Client: The target is a Clostridium transglycosylase, possibly just one domain of it: MKVYCDKCNKEFEINLLVEKVKGDVRRVYFKCPGCNTKYTSYYLNNKIEQRQLKMQKLMSNSAKLYVGSEKYLKNIEKLKNLTEENRVDMKRLKEMFGE

The starting nanobody is: QVQLVESGGGLVQAGGSLRLSCAASESISIFLIMGWFRQAPGPEREFVATIDSVFDNKYYRNSVKGRFTISRDNAKNTVYLQMNNMKPEDTAVYYCAAGLSLRGGSSDGFDYWGQGTQVTVSS

Predicted complex (target, then binder):
């Protein structure tokens, strides 16, 4: 994904980097290669990452089920709930550790 | 399995407009990010636009800013790309994509892809 730096106006490809913030909280960010300005994309913790793995597994398992079956529908509902939990947690981490 | 289906492609004259739709077979609320990519004759898919469902941030390729608008309608399970003031360089197959995590703007950050819809801009 190409963006423009709002400080030096250089166009560049985003390359995501990760750094520790506090405890298990990590910041995902990128830098302008021209002026080294840092841009924060989002925050993660271990709970969010574990939910993402669970969501991927649920989606993979759902591909093996009849669409509309009871198991399929339960898996889709679980996915919705896990995604919403991650939305809430990502917003909370940004409020706590964002600038 | 969850499927994404694009529609609204076609032939348009330069300066014209098209609206692409991407319908999901399940609620789009299961995705943290959705977007549009395109592939012209050549080696790589390029990013066009993304929208996340966490912060409602929209990101655009610089060459389409001010001309294209991404939007989502959760009630219709659909993501749209409104393409205005189209140019011959916009000619491509357009792909809808969706992801379960916010992994950034590369195609590697998207888990699900549509089959594509052809958009052709004549001069």

Consultant: Every structure and effect on binding here is computed, not measured.

Client: The first candidate has F55Q and Y112F, numbering sequentially along the chain. Binder F55 in CDR2 packs on target K91 and K94, and binder Y112 in CDR3 on target M59. Is binding preserved?

Consultant: No, it is predicted to fall, and no reliable pose emerges. Glutamine may miss the ring's packing against the lysine chains, but either swap could be responsible. The starting design remains the parent.

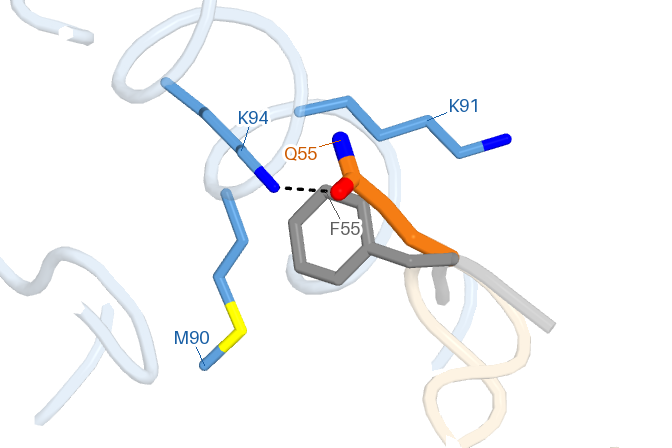
F55Q with target M90, K91 and K94; close-ups show the old side chain gray, the new one orange and target residues blue. Dashes in these pictures mark polar contacts in a single prediction; the text goes by what most predictions agree on, which may be fewer bonds.

Client: Binder S53 in CDR2 hydrogen-bonds to target R87, while S106 in CDR3 has no steady contact. Following S53T and S106Y, how does binding compare with the parent's?

Consultant: It is predicted to be better, so both swaps carry forward. T53 keeps the bonds to R87. Y106 packs on target M1, I14, L16, S41 and Y42 and hydrogen-bonds to S41. Covering that largely hydrophobic patch plausibly helps, though neither swap is tested alone.

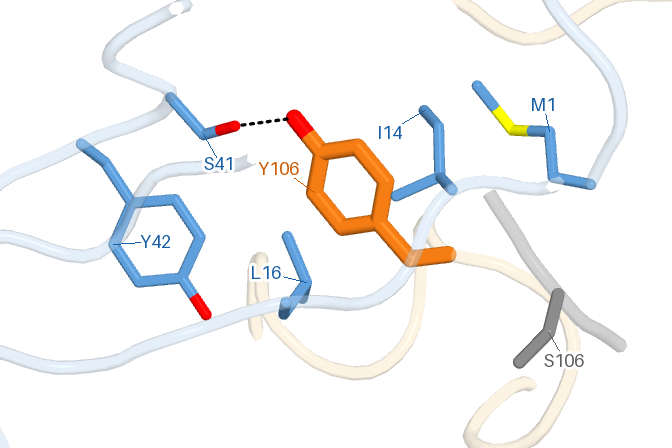
S106Y with target M1, I14, L16, S41 and Y42.

Client: Binder L102 in CDR3 rests against target Y42 and M90. Could L102D boost affinity?

Consultant: No, predicted binding drops sharply, with no dependable pose, and the parent stays. Burying a carboxylate against an aromatic ring and a methionine is probably costly.

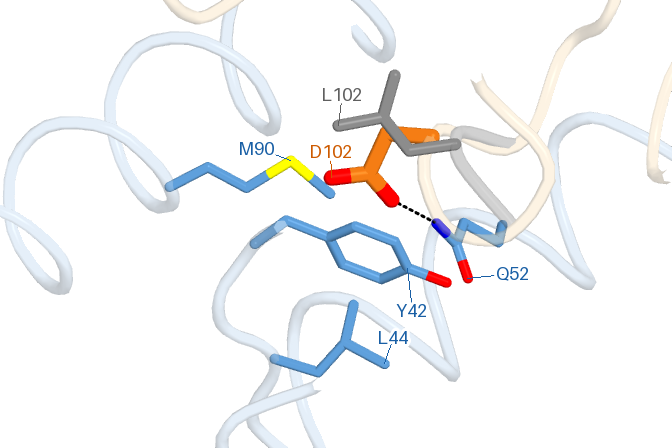
L102D with target Y42, L44, Q52 and M90.

Client: Binder I30 in CDR1 packs on target M59, L79 and K80, its backbone bonding to T83. Binder Y106 covers the patch around target S41. How would I30V with Y106G change the interaction?

Consultant: It would weaken it greatly in the model, which cannot place the binder with confidence. Both swaps remove nonpolar surface, so either could contribute. Neither is kept.

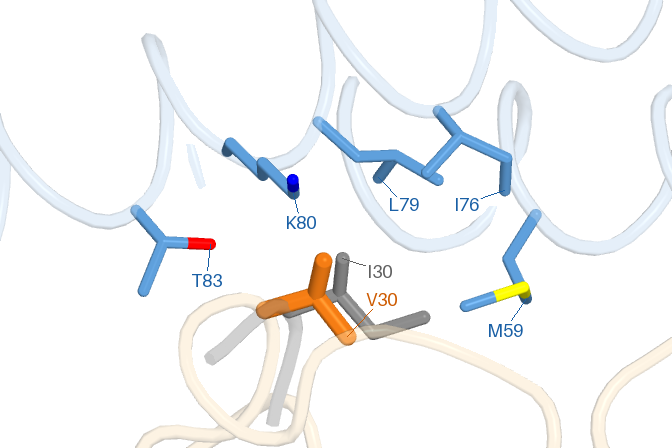
I30V with target M59, I76, L79, K80 and T83.

Client: Binder S29 in CDR1 bonds to target R87 through its backbone, and F55 touches target M90, K91 and K94. After S29D and F55Y, does binding go down?

Consultant: No, it is predicted to go up, and this becomes the parent. D29 keeps the backbone bond, and its charge may suit the nearby arginine. Y55 packs on target Y42, M90 and K94 and hydrogen-bonds to the backbone of Y43 and M90. The hydroxyl seems to add anchoring, but the credit cannot be divided.

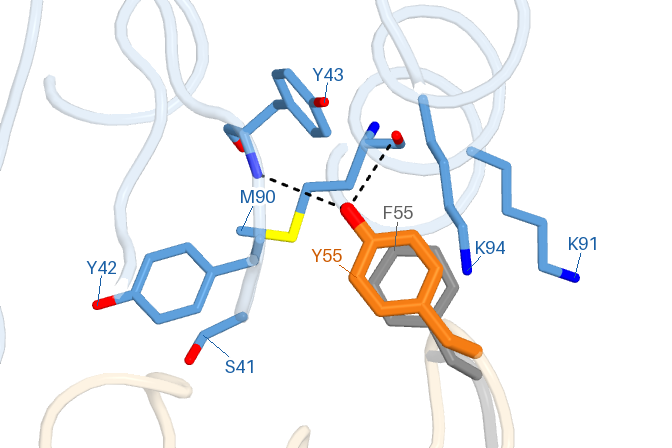
F55Y with target S41, Y42, Y43, M90, K91 and K94.

Client: In this parent, binder L102 packs on target Y42. Can you tell me how binding shifts, if at all, with L102I?

Consultant: It shifts far downward in the prediction, so leucine stays. I102 touches target Y42 and M90 and makes a backbone bond to Y42, but binder Y59 loses target M1 and binder Y106 loses target L16. Branching nearer the backbone may disturb this parent's loop.

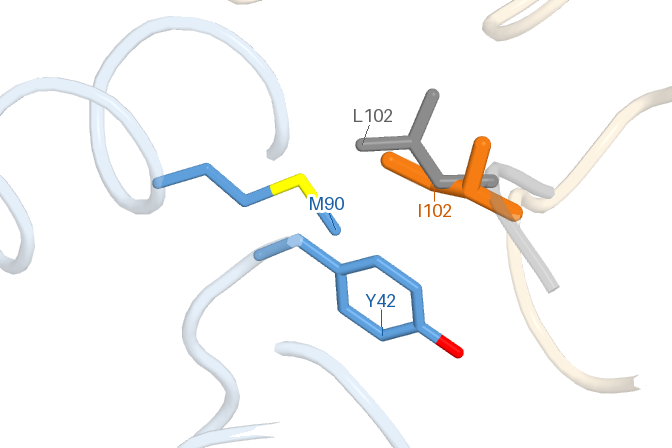
L102I with target Y42 and M90.

Client: In CDR1, binder E26 hydrogen-bonds to target Y72 and packs on Y72 and I76, while F31's backbone bonds to target R87. Is binding preserved with E26D and F31L?

Consultant: No, it is predicted to be much reduced, and both are dropped. The hydrogen bonds survive, but the shorter D26 loses the packing. Reach may matter there, although losing the ring at 31 could also hurt.

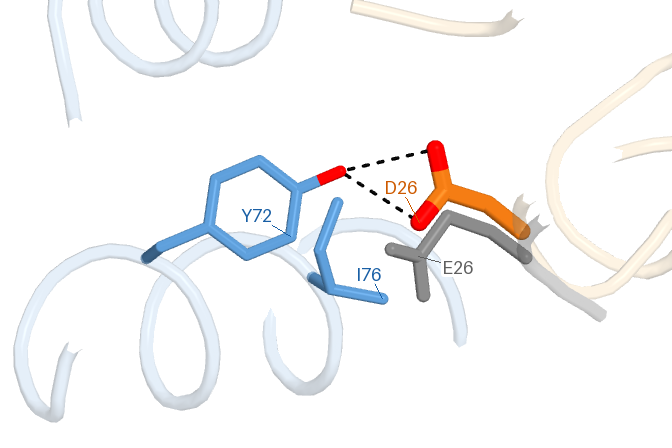
E26D with target Y72 and I76.

Client: Binder L100 in CDR3 lies against target M55 and M59. Following L100V, how does the candidate compare with the parent?

Consultant: It is expected to bind worse, so the parent stands. V100 retains both methionines and adds target L79, but binder V2 loses target M59, and binder R103 and Y106 lose contacts with target Y42. Valine's shape probably seats the loop differently.

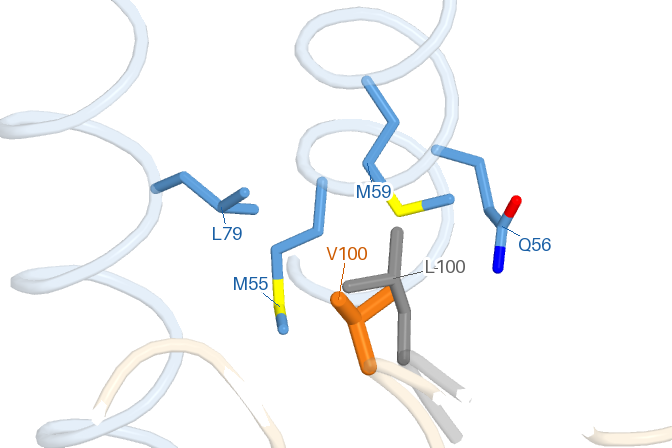
L100V with target M55, Q56, M59 and L79.

Client: Binder F31 has its backbone bond to target R87, and L102 packs on target Y42. Could F31R with L102R boost binding?

Consultant: No, a large loss is predicted, with no trustworthy pose, and neither is kept. Added positive charge may suit this lysine- and arginine-rich target poorly, and position 102 again trades a hydrophobic side chain for a charged one.

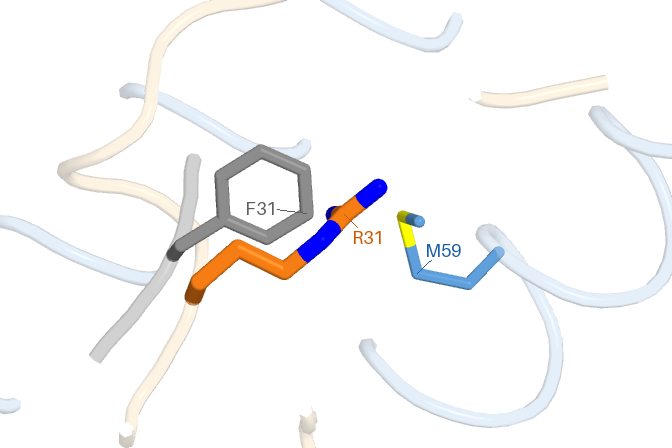
F31R with target M59.

Client: Binder D29 and T53 both hydrogen-bond to target R87. How would D29S with T53N change the interaction?

Consultant: It would weaken it, by the prediction, so the parent is unchanged. S29 only grazes target K80 and T83, N53 keeps just the backbone bond to R87, and binder F31 loses its own. The network around that arginine apparently loosens, through either swap or both.

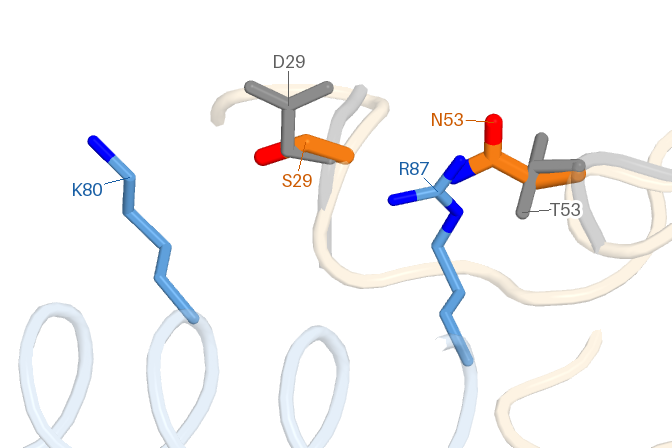
D29S and T53N with target K80 and R87.

Client: Binder D29 bonds to target R87 through its backbone, and V54 in CDR2 packs on R87 and M90. After D29P and V54M, does binding go down?

Consultant: Yes, steeply in the model, and both are discarded. M54 keeps the same partners, but P29 loses R87 and merely brushes target M59. The pose moves, and binder I30 loses its bond to target T83 and its packing on K80. Proline's rigidity may distort CDR1, though methionine's length could contribute.

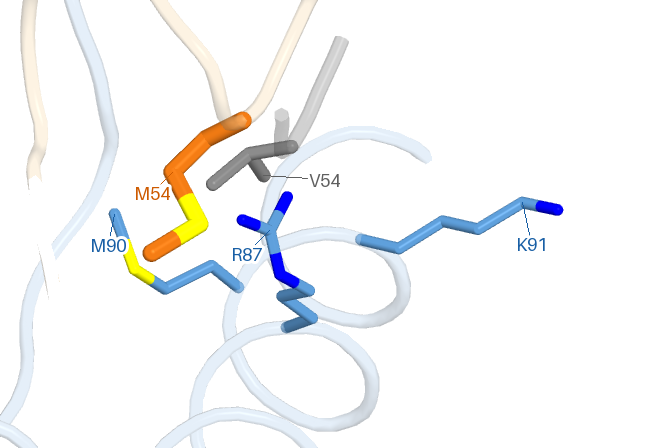
V54M with target R87, M90 and K91.

Client: Binder I33 in CDR1 has no steady contact, and G105 in CDR3 hardly reaches target M1. How does binding shift, if at all, with I33A and G105A?

Consultant: The predicted shift is upward, making this the parent. Neither alanine gains a contact. Elsewhere, binder I30 picks up target M59, V54 reaches target K91, and N62 bonds to target E11, while other contacts disappear. The contacts give no clear explanation; altered loop shape is one possibility.

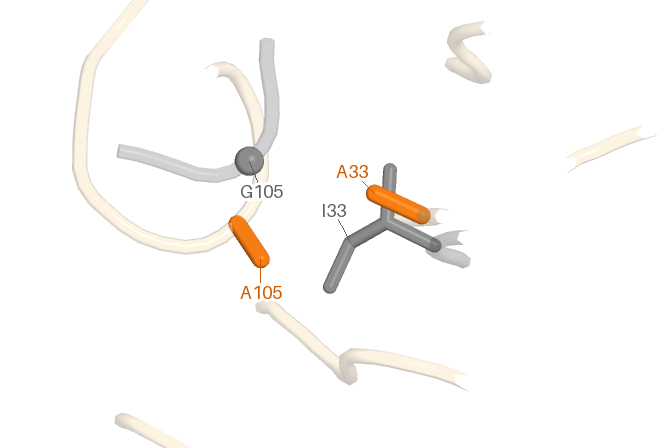
G105A and I33A, with no target residue close enough to draw.

Client: Binder L102 now packs on target Y42 and M90. Is binding preserved with L102I on this parent?

Consultant: It is predicted to be preserved and improved, so I102 carries forward. Its partners are unchanged, while binder T53 regains its backbone bond to target R87, Y55 reaches target K91, and Y59 reaches target F30. Some CDR1 packing is lost. This swap fared badly before I33A and G105A, suggesting that its fit depends on the surrounding loops.

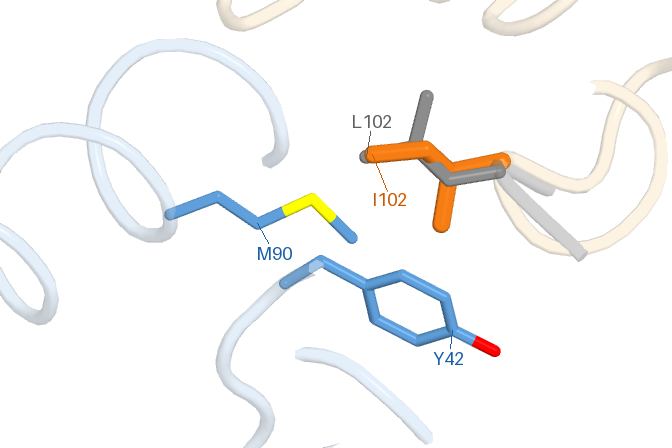
L102I with target Y42 and M90.

Client: Binder Y55 packs on target Y42, M90, K91 and K94 and bonds to M90's backbone, while Y112 touches target M59. Following Y55R and Y112F, how does binding compare?

Consultant: It is predicted to be worse, and the parent stays. F112 still touches M59. R55 bonds to the backbone of target T40 and S41 but keeps only the K94 packing, bringing like charges together. That seems the likelier cause, though Y112F is never tested alone.

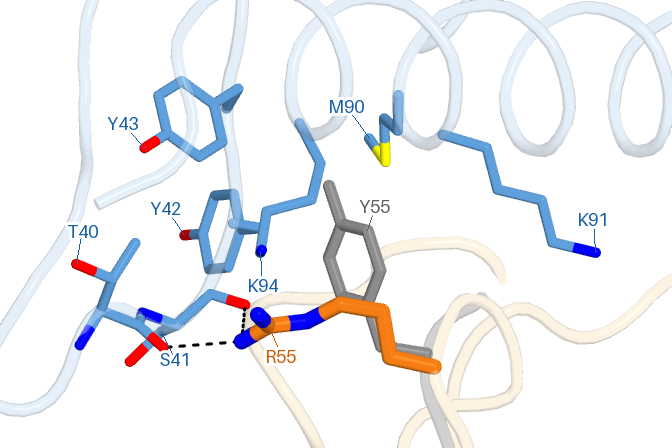
Y55R with target T40, S41, Y42, Y43, M90, K91 and K94.

Client: Binder T50 in CDR2 just skims target M1. Could T50S boost binding?

Consultant: No, predicted binding stays about level, and T50 is retained. Serine skims M1 too, so the methyl group probably contributes little.

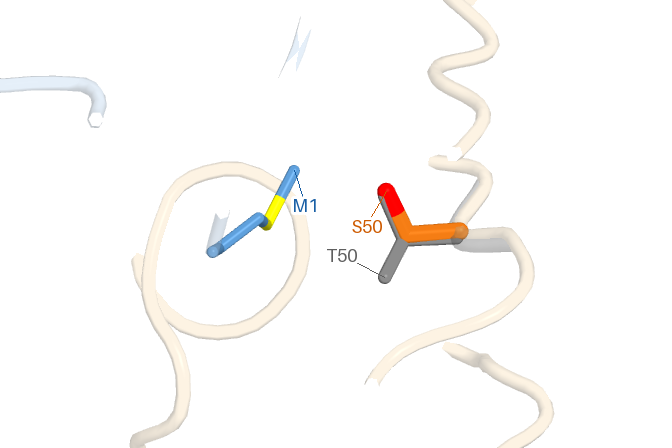
T50S with target M1.

Client: Binder S27 in CDR1 touches target K80. Binder L100 packs on target M55, Q56, M59 and L79, with a backbone bond to Q52. How would S27A with L100F change the interaction?

Consultant: It would weaken it considerably in the prediction, so neither is adopted. A27 loses K80, F100 loses Q52 and Q56, and binder I30 loses target L79. The ring may crowd this site, but S27A could share the blame.

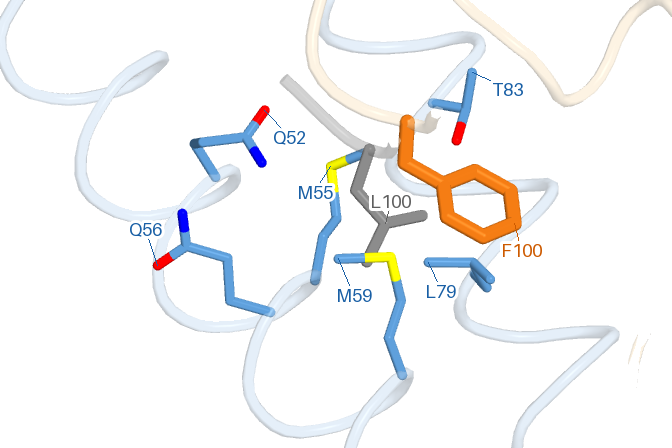
L100F with target Q52, M55, Q56, M59, L79 and T83.

Client: Binder I30 packs on target L79 and K80, with its backbone bond to T83. After I30S, does binding go down?

Consultant: Yes, predicted binding falls a long way, and isoleucine stays. Serine keeps the backbone bond but loses the packing, which points to the hydrophobic side chain as the important part.

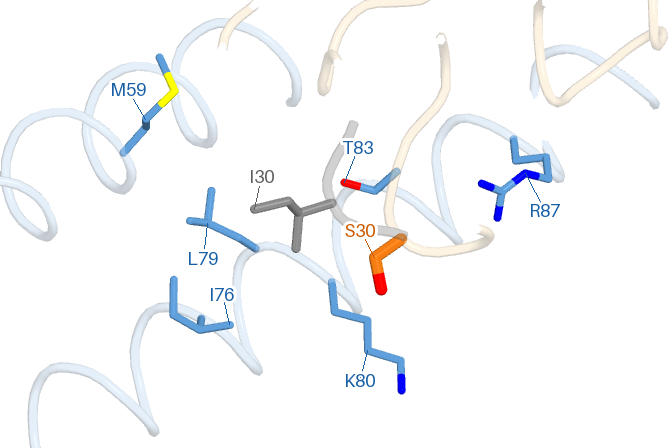
I30S with target M59, I76, L79, K80, T83 and R87.

Client: Binder I30 has those same contacts, and A105 scarcely meets target M1. How does binding shift, if at all, with I30T and A105Y?

Consultant: It shifts far downward in the model, and neither is kept. T30 holds target L79 and T83 but loses K80, while Y105 gains nothing. A smaller, more polar residue at 30 may again be the trouble, though the tyrosine could also interfere.

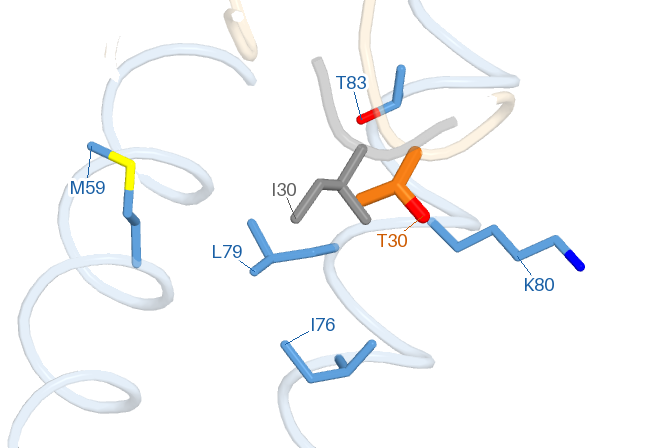
I30T with target M59, I76, L79, K80 and T83.

Client: Which design is best overall?

Consultant: The parent carrying S29D, I33A, S53T, F55Y, L102I, G105A and S106Y. It is predicted to bind far better than the starting design, with a confidently modelled interface.

Its sequence is: QVQLVESGGGLVQAGGSLRLSCAASESIDIFLAMGWFRQAPGPEREFVATIDTVYDNKYYRNSVKGRFTISRDNAKNTVYLQMNNMKPEDTAVYYCAAGLSIRGAYSDGFDYWGQGTQVTVSS

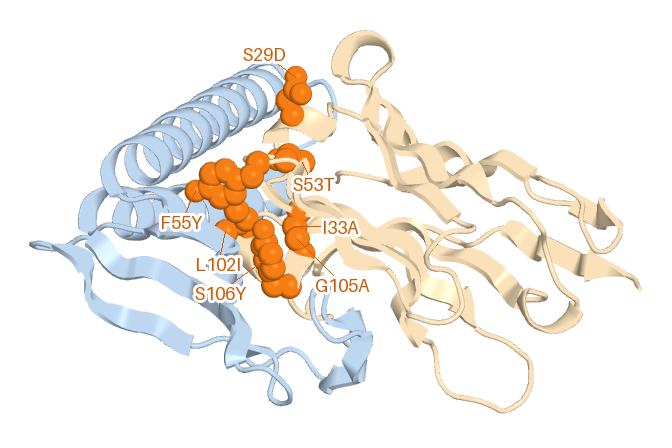
The final complex, with the target pale blue, the binder pale orange and side chains that differ from the start as orange spheres.

Client: What does this target want from a binder?

Consultant: The predictions favor closely fitting hydrophobic side chains on its helices: binder I30 against target L79 and K80, and binder L100 against target M55, M59 and L79. Binder 102, facing target Y42 and M90, favors leucine or isoleucine, depending on the surrounding loops.

With less certainty, since these swaps come in pairs, they favor tyrosines that both pack and hydrogen-bond: binder Y55 by target M90 and K94, and binder Y106 by target L16, S41 and Y42. They also favor keeping binder E26 against target Y72 and I76, and the bonds from binder D29, F31 and T53 to target R87.

They argue against shrinking binder 30, resizing 100 or putting charge at 102 and, more tentatively, against proline at 29 or arginine at 31 and 55.